# Mutations at a nanobody interface with an archaeal RidA family protein

## The starting design

The starting design is a 116-residue nanobody (VHH) that sits mostly on surface loops of a RidA family protein from a Candidatus Bathyarchaeota archaeon. All structures here are models, and every statement about binding comes from calculation rather than experiment.

Target sequence: MMKEAILSKKFPKSDLPFSHGFKAGNFVFTSGQVGRNPETGELAEGIEEQTKQTLKNIEIILEEAGCSKSDIIKVTVFLPDIRDYNDMNKVYGNFFNKPHPARSCVEAKLANQKYKVEIEAIAYKNS

Starting nanobody: EVQLQASGGGLVQAGGSLRLSCAASRSLLSFVITGWYRQAPGKQRELVASINIKGKTKYPDSVKGRFAISRDNAENTVYLQMNSLKPEDTAVYYCNTEEFPARDFWGQGTQVTVSS

Folding the sequences together gives this model.
């Protein structure tokens, strides 16, 4: 099984010890993403805009690996405040076509209180 | 780990100028937002200037036109030029950097005191 780090030039350079994603055979794993615009560094305002930007950042990683959102099979959503579940889910639902990926959604504190959502994804593409 | 060293504070008379410096222990190119905040006694910490990865700056109305943020990527240093200082600018000034995707770093503060 071949392994390959996925590093997108659309993301800023970073000294942090992780890749944007990793490909292993037909699977692609993304790092956790938050609602920060990679071109400007600006954090989106509120749960809906942060969810939208987070999912867009996941798409950027997948496109670098030759995948699209339709290849996503598993998503994990972390919410620091579970009261945001319905607002997050509205944006999430508009992003995916049926059938939807398998999903876990859990409440967890994130690396900074200003982040209202973090999402990671696993994609599979039989090429 | 990032260390931020703020300097350049001091006592200045109203109408005067100061330039604050914040030296980073790593390349500023690894940070997507860099900024200066201030906190006067008994008040909340407030943003006074920020500069994003594209060089776009933001200032609150209270300092707009008087303060200017800039950065020197070769020296890993961000600056705050403060002109036309007023007694209400008296505060501890802190520099801050934000690293994509999710991490913030804060410097120790430097005291600015503006006498009337």
């Amino acid at each position: 099984m071949m392994k390959e780090a996925i590093l997108s030039k659309k993301f800023p350079k970073s000294d942090l010890p992780f890749s944007h994603g990793f490909k292993a055979g037909n699977f692609v794993f993304t790092s956790g993403q938050v609602g920060r615009n990679p071109e400007t560094g600006e954090l989106a305002e509120g749960i809906e805009e942060q969810t939208k930007q987070t999912l867009k950042n996941i798409e950027i990683i997948l496109e670098e690996a030759g995948c699209s959102k339709s290849d996503i099979i598993k998503v994990t959503v972390f919410l620091p405040d579970i009261r945001d579940y319905n607002d997050m889910n509205k944006v999430y639902g508009n992003f995916f076509n049926k059938p939807h990926p398998a999903r876990s959604c859990v409440e967890a504190k994130l690396a900074n209180q200003k982040y209202k959502v973090e999402i990671e994804a696993i994609a599979y593409k039989n090429s | 780990e990032v260390q931020l060293q703020a300097s350049g504070g001091g006592l200045v008379q109203a109408g005067g100028s100061l330039r604050l410096s914040c030296a980073a222990s790593r390349s500023l190119l690894s940070f997507v937002i860099t900024g200066w905040y201030r906190q006067a006694p008994g008040k909340q910490r407030e943003l006074v200037a920020s500069i994003n990865i594209k060089g776009k700056t933001k200032y609150p109305d209270s300092v707009k036109g008087r303060f200017a943020i800039s950065r020197d990527n070769a020296e890993n240093t961000v600056y705050l030029q403060m002109n036309s200082l007023k007694p209400e600018d008296t505060a501890v000034y802190y520099c801050n950097t934000e690293e994509f995707p999710a991490r913030d770093f804060w410097g120790q503060g430097t005291q600015v005191t503006v006498s009337s």

Residues are numbered sequentially along each chain, without an antibody numbering scheme.

In the binder's CDR3, Phe100 lies against target Phe11, Pro12, Arg36 and Pro38, and Pro101 meets target Phe18. Binder Glu98 forms salt bridges with target Arg36 and Lys114, while binder Asp104 engages target Asn112 and Lys114.

In CDR1, Val32 and Ile33 rest on target Gly41, and Arg26 pairs with target Asp15. CDR2 follows the target loop from Glu39 to Glu42, where binder Asn52 and Lys58 both reach Glu42.

Each candidate is compared with the parent sequence, the best design up to that point.

## Nonpolar contacts of the three CDRs

The first candidate, F100V in CDR3, is a poorer predicted binder than the parent sequence. The original ring spans target Phe11, Pro12, Arg36 and Pro38, and a short, branched valine probably cannot cover that surface. The mutant has no reliable modelled placement, so its own contacts are unknown.

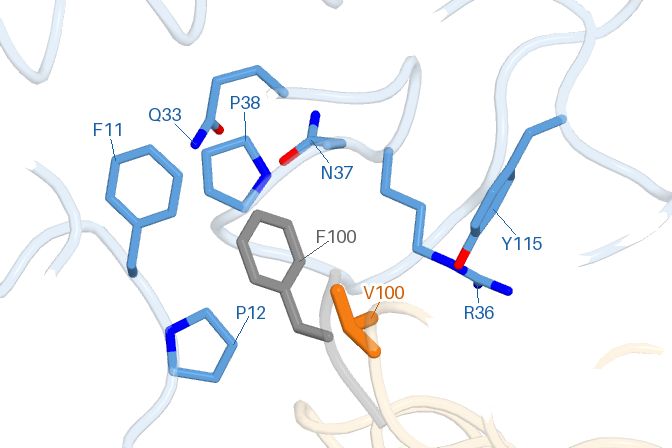
F100V near target Phe11, Pro12, Arg36 and Pro38, with the old side chain in gray, the new one in orange and target residues in blue. In every panel, a dashed line is a polar contact in that particular model; the description keeps to bonds found in a majority of the models.

I53L, in CDR2, is predicted to be neutral. Leucine keeps isoleucine's contacts with target Pro12 and Thr40, and a hydrogen bond appears between its backbone and that of Thr40. The site seems indifferent to where the side chain branches, and the parent sequence stays.

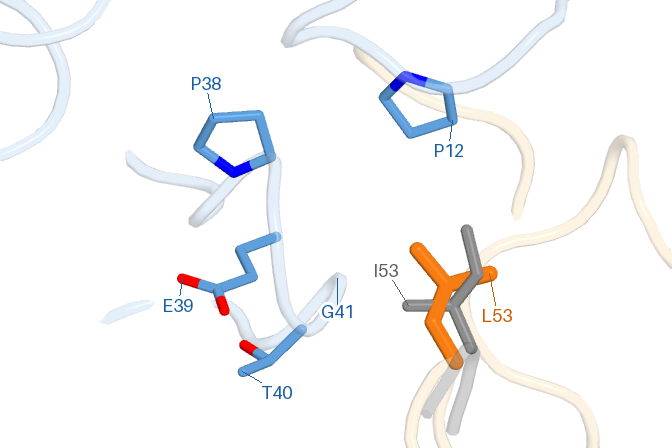
I53L beside target Pro12, Thr40 and Gly41.

The CDR1 mutation I33Y is expected to reduce affinity. Isoleucine lies against target Gly41, whose lack of a side chain allows a close approach to the backbone. A large phenolic ring may fit poorly there, although the resulting complex is too uncertain to show a clash.

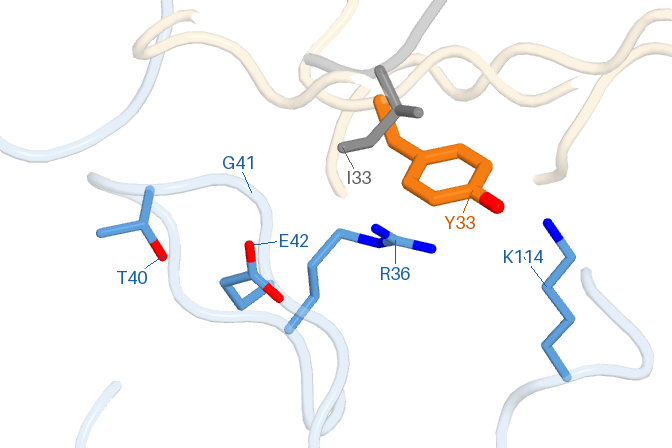
I33Y near target Arg36, Gly41 and Glu42.

Next door, V32A leaves predicted affinity essentially unchanged. Alanine gives up valine's contacts with target Pro12 and Gly41. Binder Pro101 also loses its backbone hydrogen bond to target Arg36, and binder Ala102 its packing against target Tyr115.

In exchange, binder Asn52 and Ile53 gain contacts with target Thr40, and framework Tyr37 hydrogen-bonds to target Lys114. These shifts may offset one another, and the mutation is not kept.

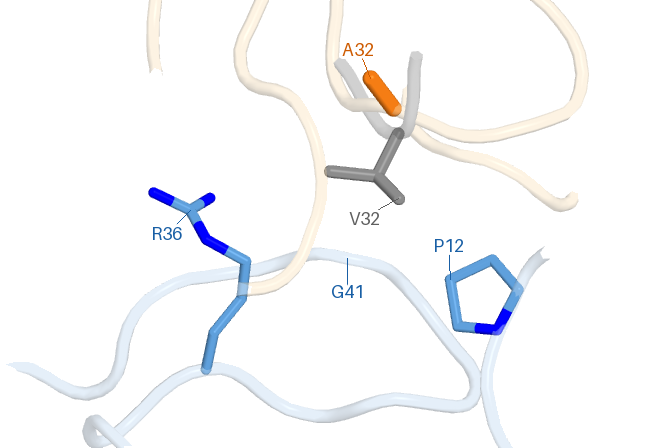
V32A with target Pro12, Arg36 and Gly41.

## CDR2 and the neighboring loops

A candidate combining L29Y, N52S and E99N is strongly disfavored by the calculation. In the parent sequence, Leu29 of CDR1 has no consistent target contact, Asn52 of CDR2 hydrogen-bonds to target Glu42, and Glu99 of CDR3 lies against target Leu16. Serine may be too short to preserve the Glu42 bond, but the mutant cannot be placed dependably and no single mutation can be blamed.

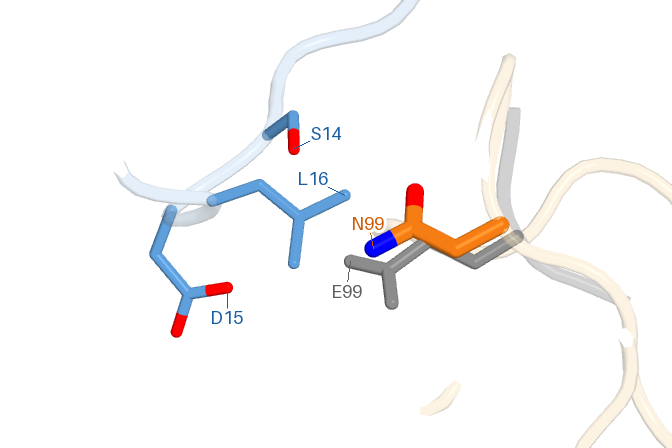
E99N, one of this candidate's mutations, near target Ser14, Asp15 and Leu16.

Together, N52A, I53P and E98S make a much poorer predicted binder. Alanine cannot supply Asn52's hydrogen bond to target Glu42, and proline constrains CDR2 where Ile53 meets target Pro12 and Thr40. In CDR3, serine removes the charge that pairs Glu98 with target Arg36 and Lys114. Any of these could matter, and the calculation settles on no clear binding mode.

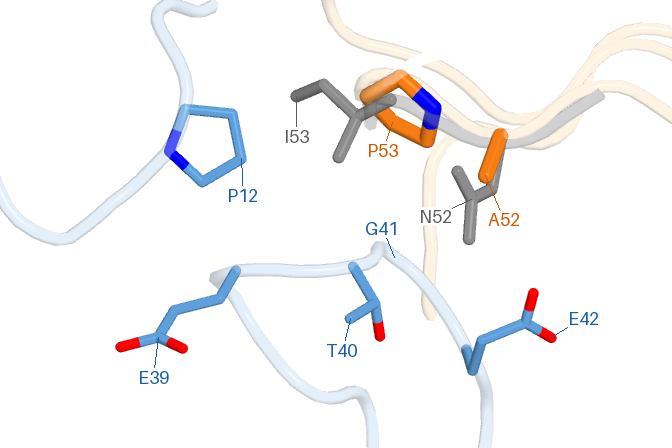
I53P and N52A, with the variant laid onto the parent's pose, near target Pro12, Thr40 and Glu42.

F100L is computed to be highly unfavorable. Leucine is hydrophobic and closer than valine to phenylalanine in size, yet it too leaves the complex poorly defined. Both results suggest that the patch around target Phe11, Pro12, Arg36 and Pro38 prefers a flat aromatic face. The contacts do not explain why leucine fares worse than valine.

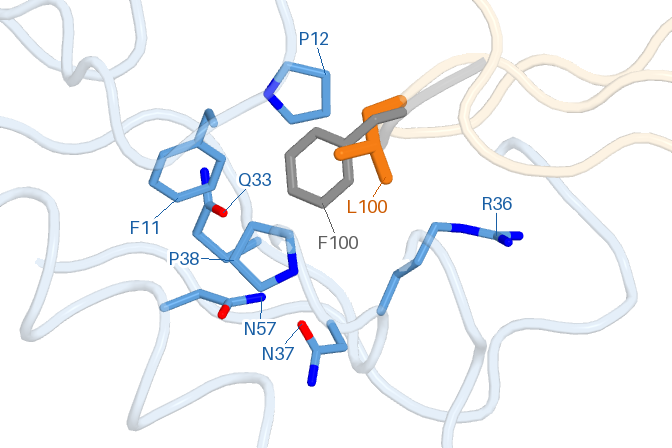
F100L among target Phe11, Pro12, Arg36 and Pro38.

The calculation shows no preference between I53R and the parent sequence, which is retained. Arginine still contacts target Pro12 and Thr40, presumably through its aliphatic stem. It adds a hydrogen bond to the backbone of target Glu39, along with the Thr40 backbone bond seen with leucine. Extra hydrogen bonds need not bring a gain, perhaps because they only replace bonds to water.

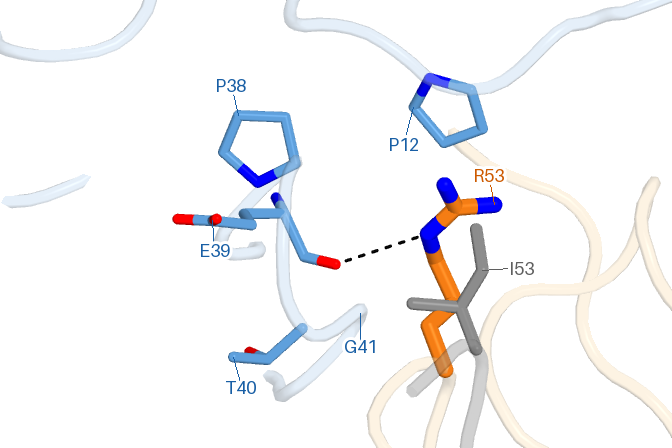
I53R alongside target Pro12, Glu39 and Thr40.

On its own, N52L is predicted to be deleterious. Leucine resembles asparagine in shape but cannot donate a side-chain hydrogen bond to target Glu42, and the mutant's position on the target becomes uncertain. A need for the amide would also fit the serine and alanine candidates, though those carry other mutations.

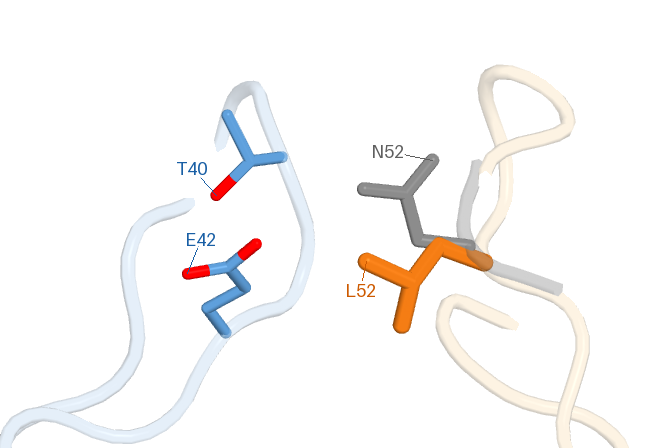
N52L next to target Thr40 and Glu42.

## CDR1 and the middle of CDR3

S30L, in CDR1, is expected to enhance affinity and enters the parent sequence. Serine only grazes target Lys13, and leucine makes similarly faint contact with target Asp15. Meanwhile, backbone hydrogen bonds from binder Pro101 to target Arg36 and from binder Ala102 to target Tyr115 disappear. These contacts do not account for the predicted gain.

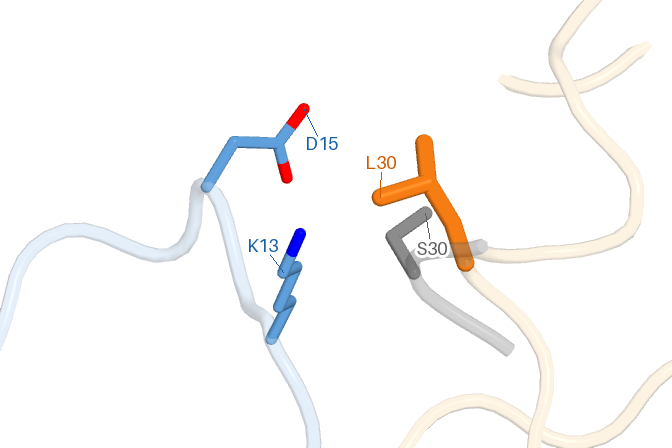
S30L near target Lys13 and Asp15.

The calculation strongly favors P101Y in CDR3, and it is carried forward. Tyrosine keeps proline's contact with target Phe18 and the backbone hydrogen bond that this position now makes to target Tyr115. It also reaches target Gln33, packing against it and forming a hydrogen bond. A ring with a polar tip plausibly suits this mixed aromatic and polar surface.

Nearby, binder Leu30 settles against target Asp15, while binder Val32 and the backbone of Glu99 engage target Arg36. Binder Glu98 loses its packing against that arginine, and Glu99 its contact with target Leu16.

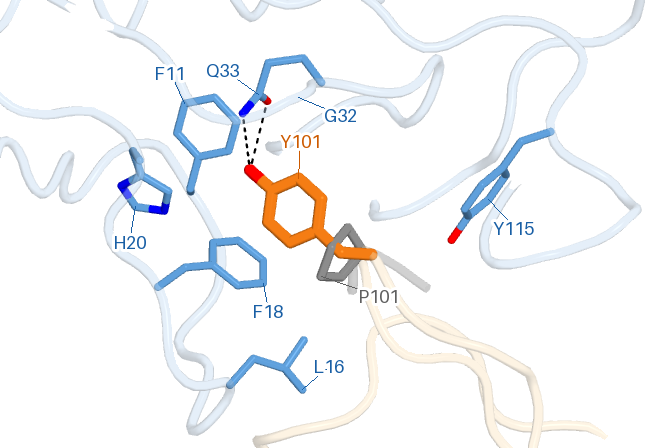
P101Y with target Phe18, His20, Gln33 and Tyr115.

With I33E, the nanobody becomes a far poorer predicted binder. Isoleucine in the parent sequence rests on target Gly41 and Glu42, whereas glutamate holds no lasting contact, and binder Leu30 loses its packing against target Asp15. Repulsion from Glu42 may contribute. Since uncharged tyrosine is also disfavored, the broader inference is that this site prefers a compact nonpolar side chain.

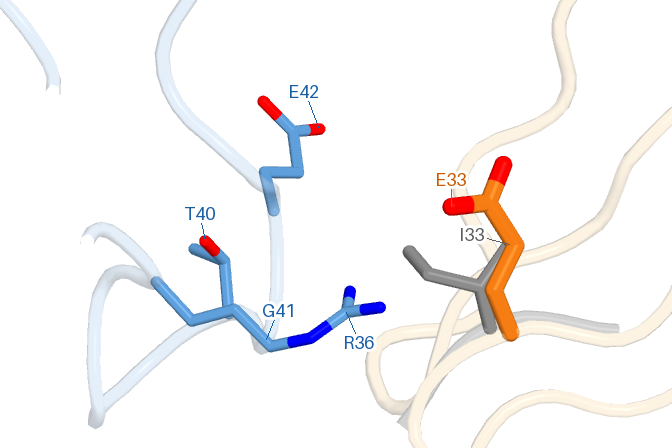
I33E near target Arg36, Gly41 and Glu42.

L29A has no appreciable effect on predicted binding and is not adopted. Neither leucine nor alanine at this CDR1 position engages the target consistently, so shortening the side chain probably removes little from the interface.

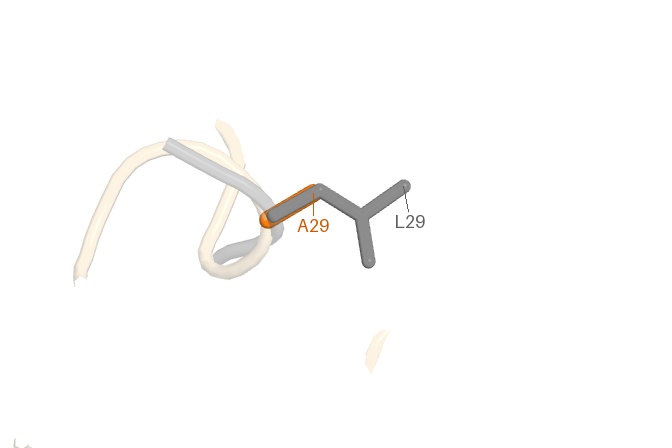
L29A, with no target residue close enough to be drawn.

## The CDR3 backbone and the interface rim

The CDR3 combination of E99Q, A102G and R103P is computed to be favorable and joins the parent sequence. Glutamine keeps the backbone hydrogen bond to target Arg36 while removing a negative charge close to target Asp15. Glycine retains alanine's backbone bonds to target Asn112 and Tyr115, and proline, like the arginine it replaces, only brushes target Ala111 and Asn112. Binder Phe100 loses a backbone bond to target Tyr115.

Relief of charge repulsion is a plausible cause, as is a change in the loop's preferred shape, but no mutation is tested alone.

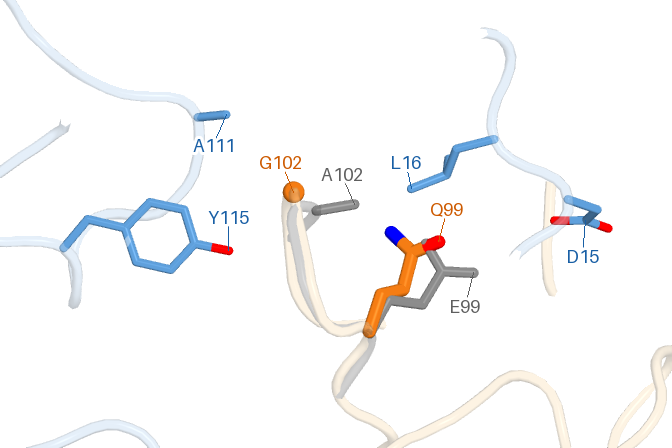
A102G and E99Q near target Asp15, Leu16, Ala111 and Tyr115.

Pairing T34H in CDR1 with K56E in CDR2 is predicted to be beneficial, and both are kept. Position 34 has no persistent target contact before or after, and position 56 goes from none to a glancing contact with target Thr40.

The gains appear elsewhere in CDR2, where Asn52 now packs against target Thr40 and Glu42, and Lys54 forms a salt bridge with target Glu39. The mutations may act indirectly by adjusting the loop, though their contributions cannot be separated.

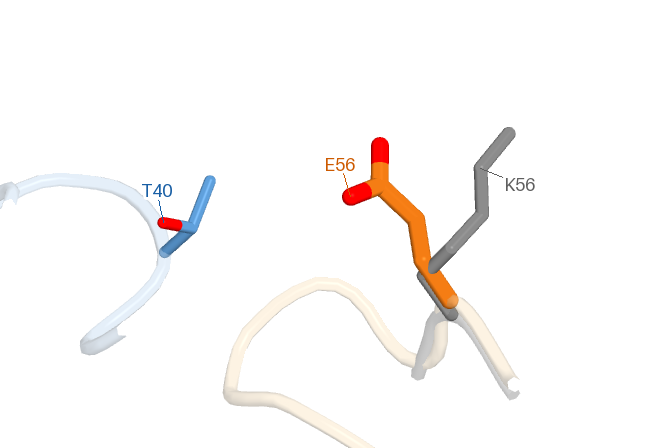
K56E beside target Thr40.

## The resulting design

The best design carries S30L, T34H, K56E, E99Q, P101Y, A102G and R103P. It is a far better predicted binder than the starting nanobody, and its interface is modelled with confidence.

Final nanobody: EVQLQASGGGLVQAGGSLRLSCAASRSLLLFVIHGWYRQAPGKQRELVASINIKGETKYPDSVKGRFAISRDNAENTVYLQMNSLKPEDTAVYYCNTEQFYGPDFWGQGTQVTVSS

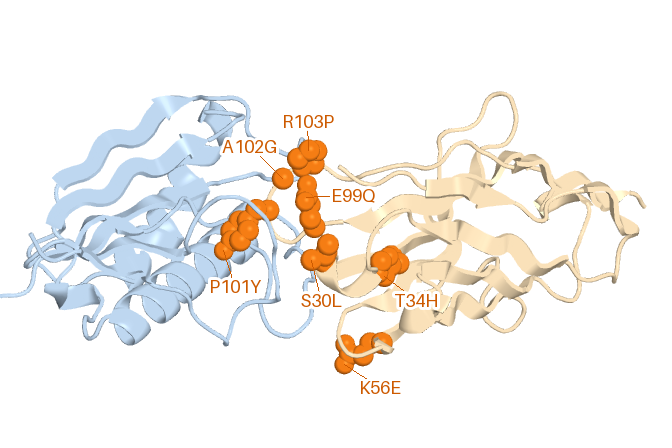
The whole final complex, with the target in pale blue, the binder in pale orange and side chains that differ from the start as orange spheres.

## What the target wants from a binder

The predictions favor adjacent aromatic residues in CDR3. Phe100 covers the target patch around Phe11, Pro12, Arg36 and Pro38, while Tyr101 lies against target Leu16 and Phe18 and hydrogen-bonds to Gln33. Along the target's Glu39 to Glu42 loop, they favor a compact nonpolar residue at binder position 33 and the hydrogen-bonding amide of binder Asn52.

Complementary charges surround these contacts in the final model, although none is tested alone. Binder Glu98 and Asp104 face the target's basic Arg36 and Lys114, and binder Arg26, Lys54 and Lys58 pair with target Asp15, Glu39 and Glu42, respectively. Leucine at binder position 30 is favored for reasons that remain unclear. Positions 29 and 32 tolerate alanine, and position 53 accepts leucine or arginine.

The calculations argue against aliphatic replacements for binder Phe100, a bulky ring or an acid at position 33, and a nonpolar substitute for Asn52. More tentatively, they favor avoiding a negative charge at binder position 99, close to target Asp15.